The binder covers a mostly helical surface of its target, a DUF982 domain-containing protein from Phyllobacteriaceae. Small and nonpolar side chains make up much of this patch, alongside several arginines and a loop bearing a tyrosine and a proline.

Target sequence: MNDRMFDSPVFVKDGTSLIQEIACLEDALEFLYEWPRNRRGPIYDTALRACQRAFDGDYPLSAARQAFAGFAKAARILEEVATPLPWMAVKSGHSGGLAT

Starting design, a 76-residue minibinder that meets the target through its second and third helices: DEETDEETLEELKKRLEEAKEKAEELKKKKKSSAAKEPLEDMFEFFKSAVGKAENEEELAIIIEQFEGFIAAFANQ

Here is the predicted structure of the unmutated complex.
């Protein structure tokens, strides 16, 4: 579990005013699997592959984080604040909307 | 920002070629096929992604991903 934690989380806007914290490979993979199919391009493909291979232990964790951040930038969802407000940051996972 | 786009494209092409060279050097440093395979796999993904890029913005981000990937492997 800890070996798959990013050095720092990647924060993404989930198409709403909420910011989702992507803190590990599992969070990144879940986010990528939920991403709309009609918005999956070559940048998405490289990010997904990098995260999958890093999860299997074949790629460095920092490479997967960098690839995911690139995808988030391309999708225009990358949030570059250092620390979002607590109520803005939702737990990673299937429900990325307003978390209770 | 036509000037930025033009300079970015030329600089991106140079960065891409430099990244390809570094990727080849990293592959040569790996001692086994199993150690080389992750680099080769991602290199093919980045080459494919470059070929599919529809504009300079996409290309720039793909190159940033590739450069970050190479740096991460170099520090491994």
């Amino acid at each position: 579990m800890n070996d798959r934690m990013f050095d720092s989380p990647v924060f993404v806007k989930d198409g709403t005013s909420l910011i989702q914290e992507i803190a590990c490979l599992e969070d990144a993979l879940e986010f990528l699997y939920e991403w709309p199919r009609n918005r999956r391009g070559p940048i998405y493909d490289t990010a997904l592959r990098a995260c999958q291979r890093a999860f299997d232990g074949d790629y460095p964790l920092s490479a997967a984080r960098q690839a995911f951040a690139g995808f988030a930038k391309a999708a225009r969802i990358l949030e570059e604040v250092a620390t979002p407000l607590p109520w803005m940051a939702v737990k990673s996972g299937h429900s990325g909307g307003l978390a209770t | 920002d036509e000037e930025t786009d033009e300079e970015t494209l030329e600089e991106l092409k140079k960065r891409l070629e430099e990244a390809k060279e570094k990727a080849e050097e990293l592959k040569k440093k790996k001692k086994s096929s199993a150690a080389k395979e992750p680099l080769e796999d991602m290199f093919e993904f980045f080459k494919s992604a470059v070929g599919k890029a529809e504009n300079e913005e996409e290309l720039a981000i793909i190159i940033e991903q590739f450069e970050g990937f190479i740096a991460a492997f170099a520090n491994q």

All structures and binding effects described here come from computation, not experiment. Each step makes one or more swaps in the best design so far and is judged against it.

What does A72M do in helix 3, where the binder's alanine rests against the target's Pro60, Ser62 and Ala63? Predicted binding is weaker. Methionine only grazes Pro60, and the binder's Glu37 and Pro38 lose their contacts with target Arg53 and Tyr59. The longer side chain probably fits poorly and shifts the binder, so alanine stays.

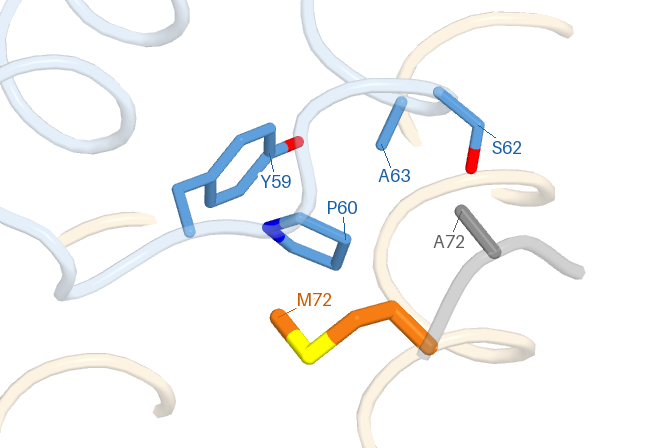
A72M beside target Tyr59, Pro60, Ser62 and Ala63, with the old side chain gray, the new one orange and target residues blue. Here and below, any dashes link polar atoms that lie close in one sampled model; the description keeps to bonds found in a majority of the models.

How does D41N fare, given that this helix 2 aspartate forms salt bridges with the target's Arg49 and Arg53 and a hydrogen bond with its Tyr59? It ranks about the same and is not kept. Neutral asparagine merely brushes Arg53, and binder Glu37 and Pro38 lose contacts too. These polar links may bring little net gain, as often happens where water competes for them.

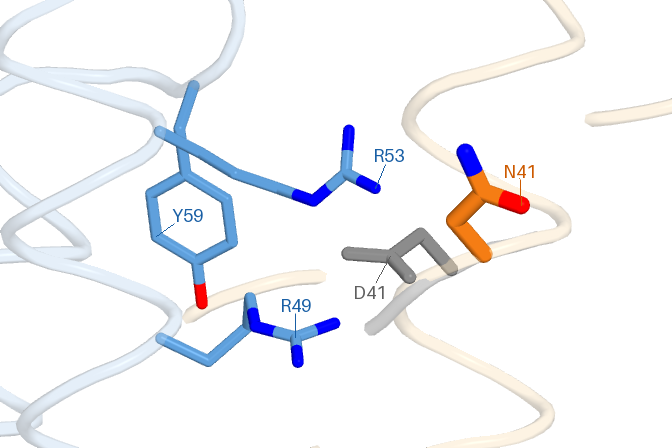
D41N with target Arg49, Arg53 and Tyr59.

What happens with G68F, at a helix 3 glycine that hardly reaches the target's Gln66? The design is predicted to bind more tightly and becomes the best so far. The ring lies across target Ser62, Ala63 and Gln66. Elsewhere, binder Met42 and Phe69 gain contacts, while Pro38 and Asp41 lose links to target Tyr59. Covering more surface may explain the gain, and replacing glycine may also steady the helix.

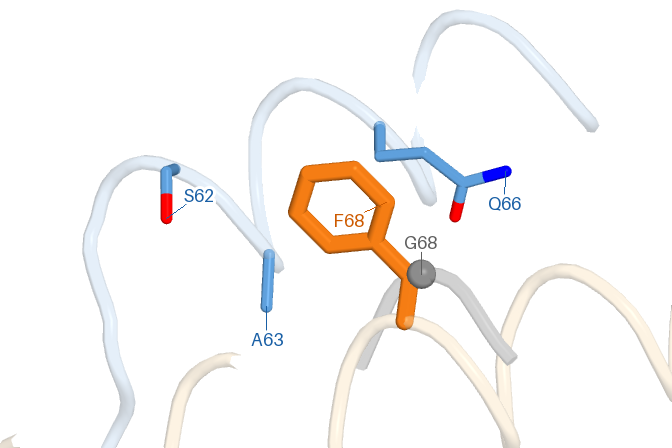
G68F with target Ser62, Ala63 and Gln66.

What about E37D/Q65E/F68Q? In helix 2, Glu37 pairs with the target's Arg53. In helix 3, Gln65 hydrogen-bonds to target Thr46 and the Ala67 backbone, and Phe68 covers target Ser62, Ala63 and Gln66. The modelled interaction gets much weaker, and the set is dropped. Asp37 finds no stable partner, Glu65 loses the backbone bond, and Gln68 reaches only target Gln66. A charged glutamate cannot donate a hydrogen bond as glutamine does, which may contribute, but the swaps' effects cannot be separated.

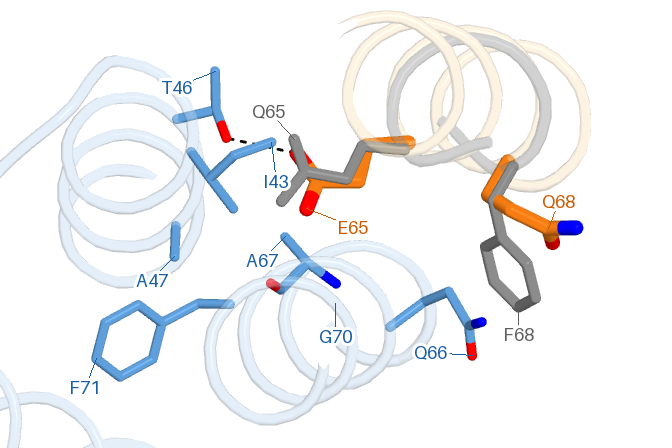
Q65E/F68Q with nearby target residues, including Thr46, Gln66 and Ala67.

How does E37Y affect a position where the binder's glutamate bridges to target Arg53 but also sits near the like charge of target Asp58? The variant ranks lower, so glutamate remains. Tyrosine makes no lasting contact, and binder Asp41, Met42 and Ala49 also lose contacts. Helix 2 may sit less well overall, since losing the same bridge with D41N carried no clear cost.

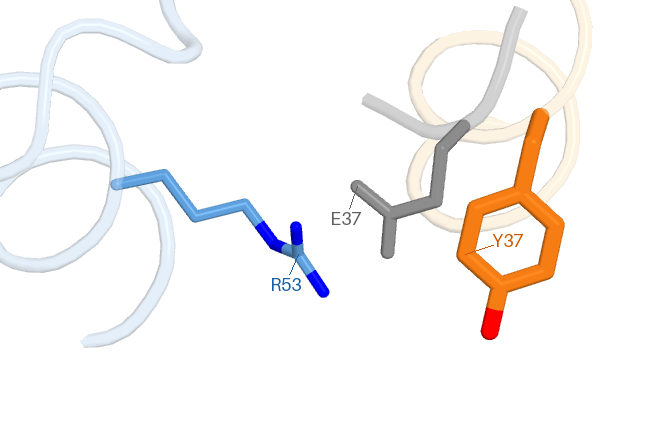
E37Y with target Arg53.

Does K52D matter, reversing the charge of a helix 2 lysine that leans on the target's Pro42? Predicted binding is essentially unchanged, and lysine is retained. Aspartate touches the same proline, suggesting that this contact depends little on charge.

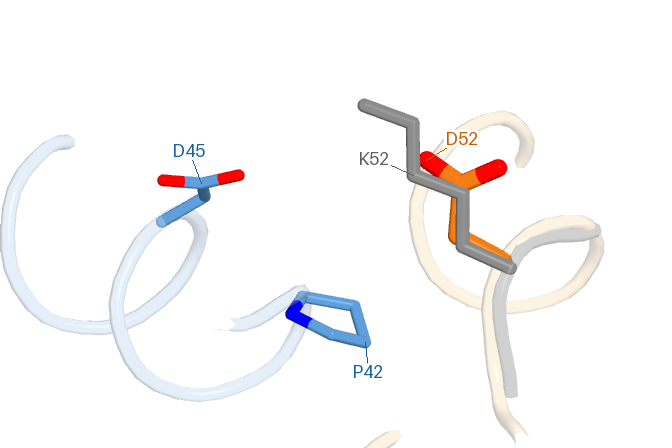
K52D with target Pro42 and Asp45.

What follows from F69L, where a helix 3 ring meets the target's Tyr59 and Pro60? The swap is predicted to be harmful and is set aside. Leucine keeps Tyr59 but trades Pro60 for target Ala63. Helix 2 gains contacts with Tyr59, while binder Met42 leaves target Arg49, Ala50 and Arg53. Phenylalanine's shape may help seat both helices.

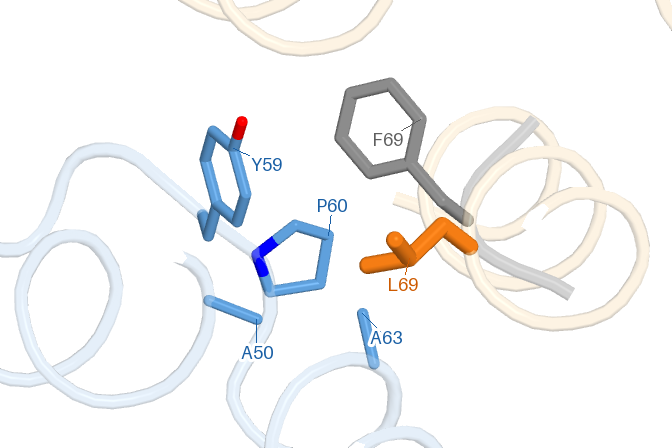
F69L with target Ala50, Tyr59, Pro60 and Ala63.

What does P38I change, at a helix 2 proline lying against the target's Asp58? Predicted binding is stronger, and the swap is carried forward. Isoleucine touches the same aspartate, and binder Met42 loses target Ala50, so the contacts do not explain the gain. One possibility is that the helix benefits from losing proline, which lacks a backbone hydrogen-bond donor.

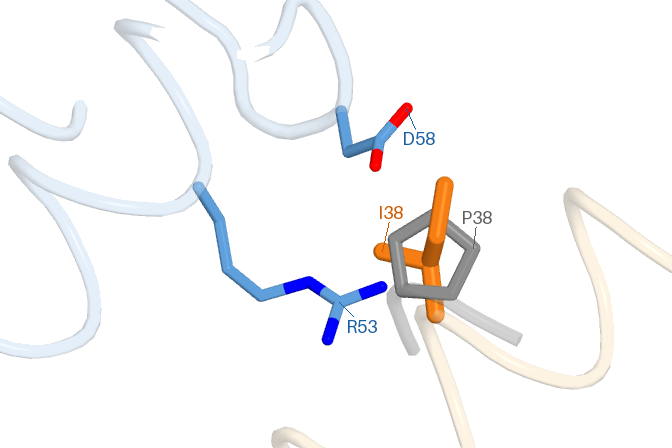
P38I with target Arg53 and Asp58.

How does the design respond to F46L, at a helix 2 phenylalanine resting on the target's Thr46? It is predicted to bind far more weakly, so phenylalanine stays. Leucine still meets Thr46, leaving no obvious lost contact to blame. The broad ring may fill space, or support the binder's own fold, in a way leucine cannot.

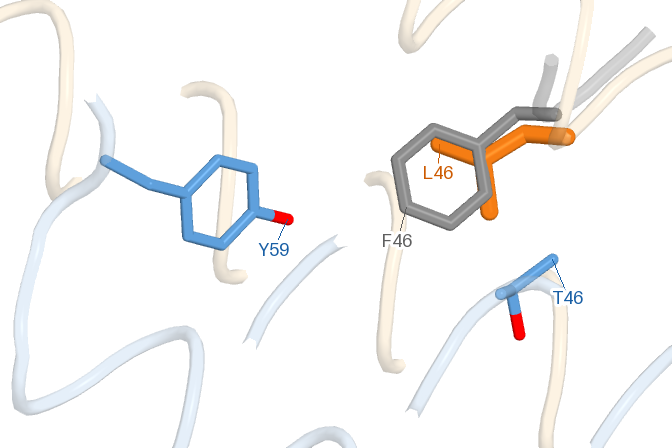
F46L with target Thr46 and Tyr59.

What comes of D41E/A49Q/Q65I? In helix 2, Asp41 pairs with target Arg49 and Arg53, and Ala49 touches target Pro42. In helix 3, Gln65 hydrogen-bonds to target Thr46 and the Ala67 backbone. The combination ranks higher, and all three swaps are kept. Glu41 bridges only to Arg53, Gln49 stays on Pro42, and Ile65 nestles against Thr46 and Ala67 without hydrogen bonds. A nonpolar side chain plausibly suits the methyl groups of those two target residues, though no single swap can take the credit.

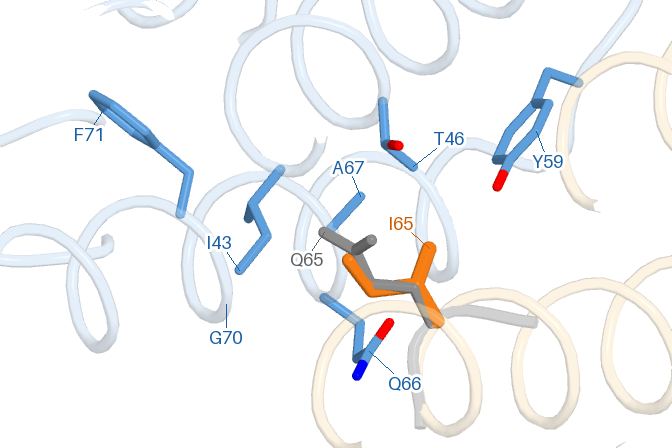
Q65I with surrounding target residues, including Ile43, Thr46, Ala67 and Phe71.

And I38L/E41H/K52E, all in helix 2? Beforehand, Ile38 touches target Asp58, Glu41 pairs with target Arg53, and Lys52 lies against target Pro42. This variant ranks far lower and is discarded. Its position on the target cannot be predicted reliably, so there are no trustworthy new contacts to interpret and no way to single out a cause.

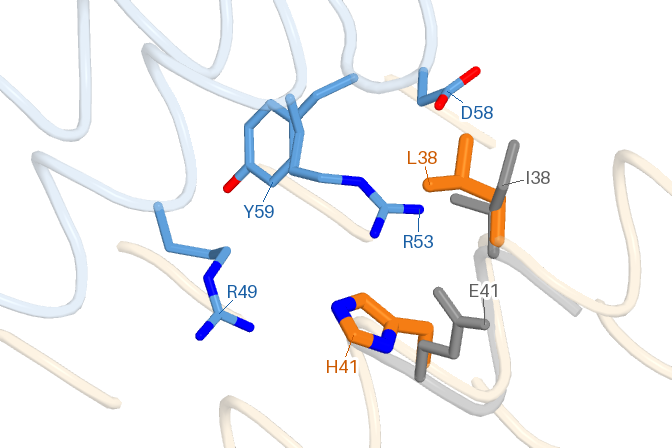
I38L/E41H, with the variant laid onto the earlier design's pose, beside target Arg49, Arg53, Asp58 and Tyr59.

What is the effect of A53V, at a binder loop alanine that just skims the target's Pro42? The modelled interaction holds about level, and the swap is not adopted. Valine makes fuller contact with the proline, but that extra touch apparently adds little.

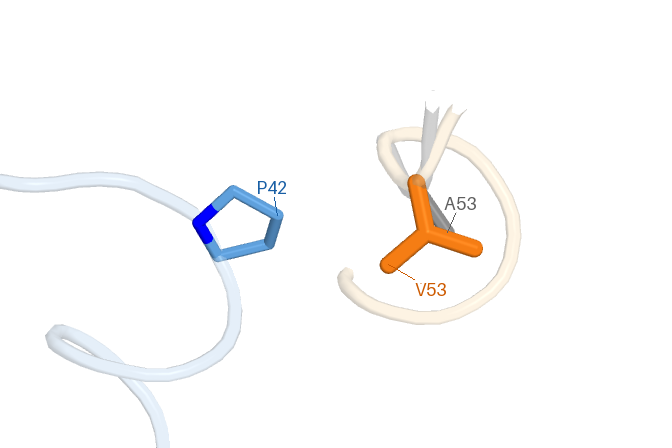
A53V with target Pro42.

Does E64Q make a difference, when this helix 3 glutamate now has only a glancing contact with the target's Gln66? It is predicted to be harmless but brings no gain, so glutamate stays. Glutamine is just as loosely engaged, which probably explains why removing the charge matters so little.

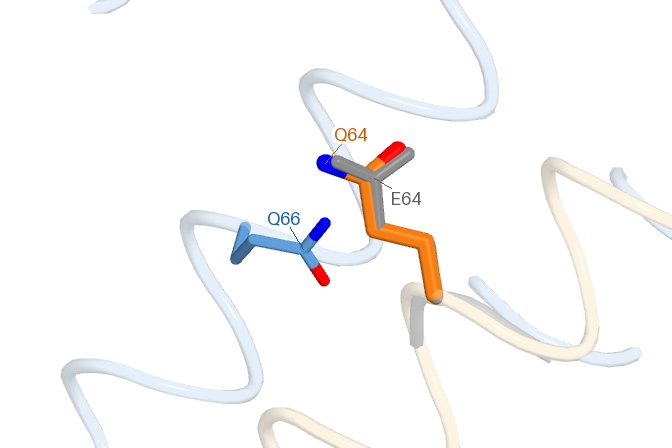
E64Q with target Gln66.

What if I38V shortens the helix 2 side chain that meets the target's Asp58? The ranking hardly moves, and isoleucine is retained. Valine preserves the contact, so isoleucine's extra carbon seems unnecessary. This fits the idea that the earlier gain came from replacing proline.

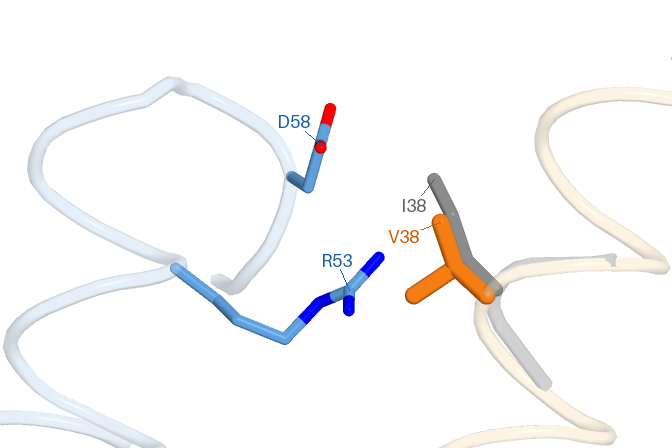
I38V with target Arg53 and Asp58.

How does E41K play out, putting a positive charge where the binder's glutamate pairs with the target's Arg53? Predicted binding stays about the same, and glutamate is kept. Lysine has no settled target contact, and binder Phe45 loses touch with target Asp45. As with D41N, a salt bridge from this position appears dispensable, and flexible lysine may simply turn toward water.

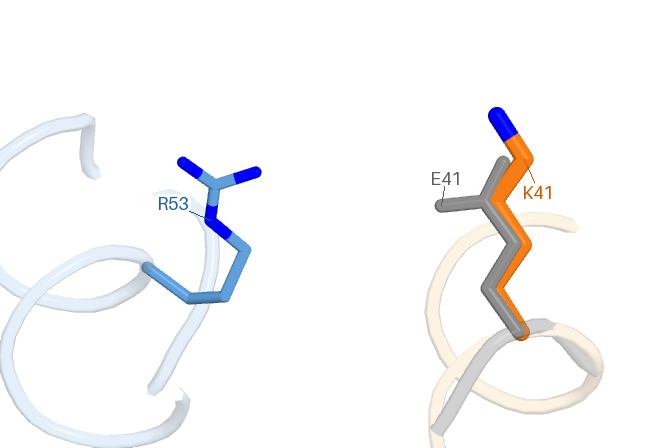
E41K with target Arg53.

What does E57D/E64F/F69W do to helix 3? Here Glu57 pairs with target Arg76, Glu64 brushes target Gln66, and Phe69 sits against target Tyr59 and Pro60. The design is predicted to bind more weakly, and the set is rejected. The shorter Asp57 loses the bridge, Phe64 remains scarcely engaged, and Trp69 adds target Ala63 to the old ring's contacts. The lost bridge or the bulkier ring could be responsible, but this step isolates neither.

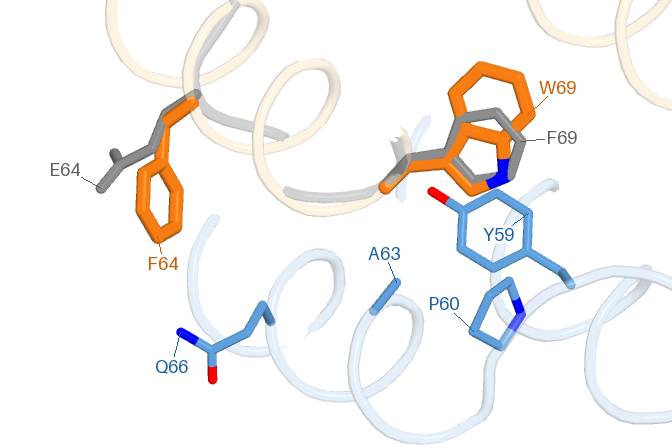
E64F/F69W with target Tyr59, Pro60, Ala63 and Gln66.

What about F45R, at a helix 2 ring spanning the target's Asp45, Thr46 and Arg49? Predicted binding is much weaker, so phenylalanine remains. Of those partners, the new arginine keeps only Arg49, bringing two positive charges together. Binder Glu41 and Gln49 gain polar links, while Met42 and Ile62 lose contacts. Repulsion and the loss of the ring's broad coverage probably outweigh the new links.

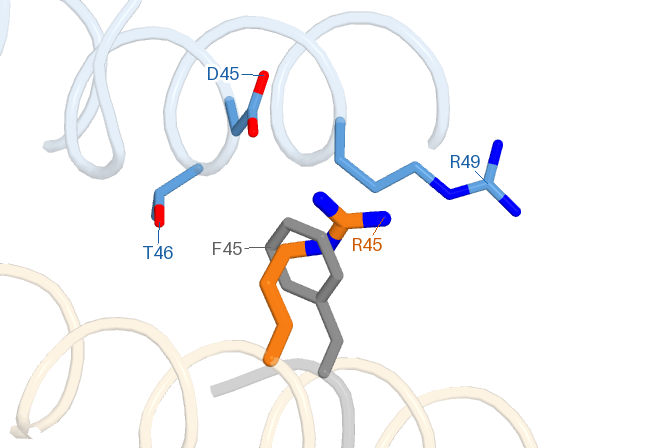
F45R with target Asp45, Thr46 and Arg49.

Where does I38L/E64N/F68A lead? The binder's Ile38 touches target Asp58, its Glu64 grazes target Gln66, and its Phe68 covers target Ser62, Ala63 and Gln66. The variant ranks about level with the best design so far and is not kept. Ala68 reaches only Gln66 and Asn64 has no stable partner, but Leu38 spreads across target Arg53, Asp58 and Tyr59, and binder Glu41 gains a bridge to target Arg49. Gains in helix 2 may offset the missing ring, or much of the benefit of G68F may have come from removing glycine.

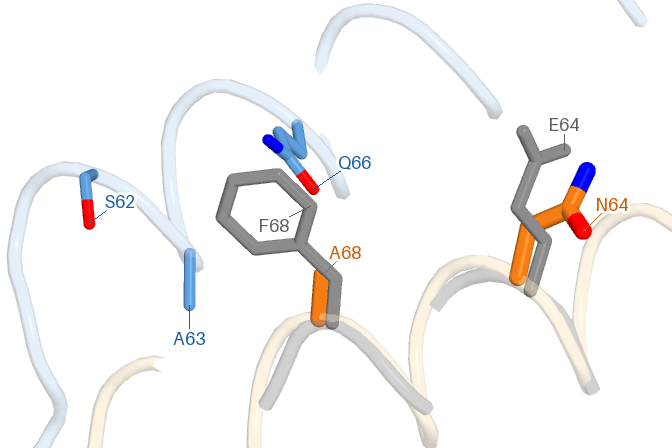
E64N/F68A with target Ser62, Ala63 and Gln66.

How does M42I fare, where a helix 2 methionine lies against the target's Arg49 and Tyr59? The modelled interaction gets weaker, and methionine stays. Isoleucine keeps Tyr59 but loses Arg49, although binder Phe69 picks up target Ala63. A shorter, branched side chain probably cannot span both partners.

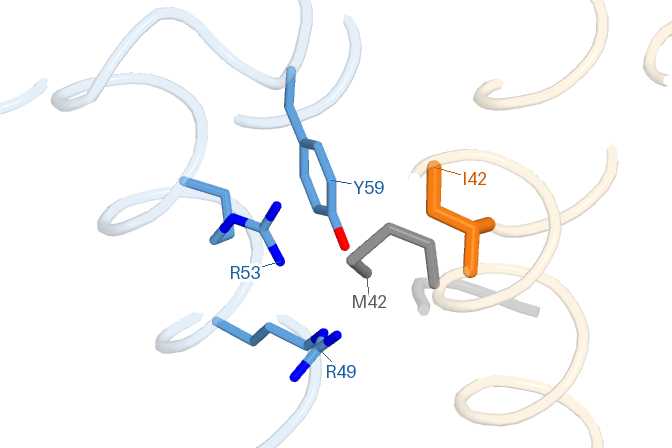
M42I with target Arg49, Arg53 and Tyr59.

The best design overall carries P38I/D41E/A49Q/Q65I/G68F. It ranks far higher than the starting design, and its interface is predicted with confidence.

Final sequence: DEETDEETLEELKKRLEEAKEKAEELKKKKKSSAAKEILEEMFEFFKSQVGKAENEEELAIIIEIFEFFIAAFANQ

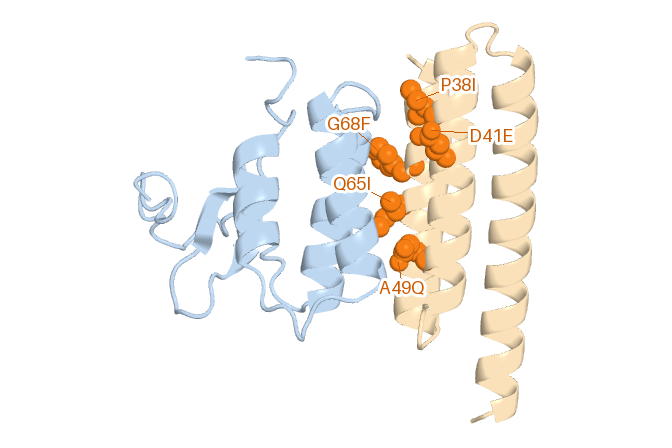
The whole final complex, with the target pale blue, the binder pale orange and side chains that differ from the start as orange spheres.

Against this target, the predictions favor a largely nonpolar binder face with closely fitted side chains. In helix 2, that means Phe45 and Phe46 around target Thr46, and the long, flexible Met42 reaching target Arg49 and Tyr59. In helix 3, it means Phe69 and a small Ala72 by target Pro60. They also favor an aliphatic residue over proline at binder position 38 and phenylalanine over glycine at 68, although alanine there is tolerated alongside other swaps. Binder Ile65, against target Thr46 and Ala67, is supported only as part of a combination.

Charge appears to matter little at binder positions 41, 52 and 64 when each is changed alone, while Glu37 is better kept and Glu57 may be. The predictions argue against arginine at binder position 45, leucine at 46 or 69, isoleucine at 42, tyrosine at 37 and a long side chain such as methionine at 72.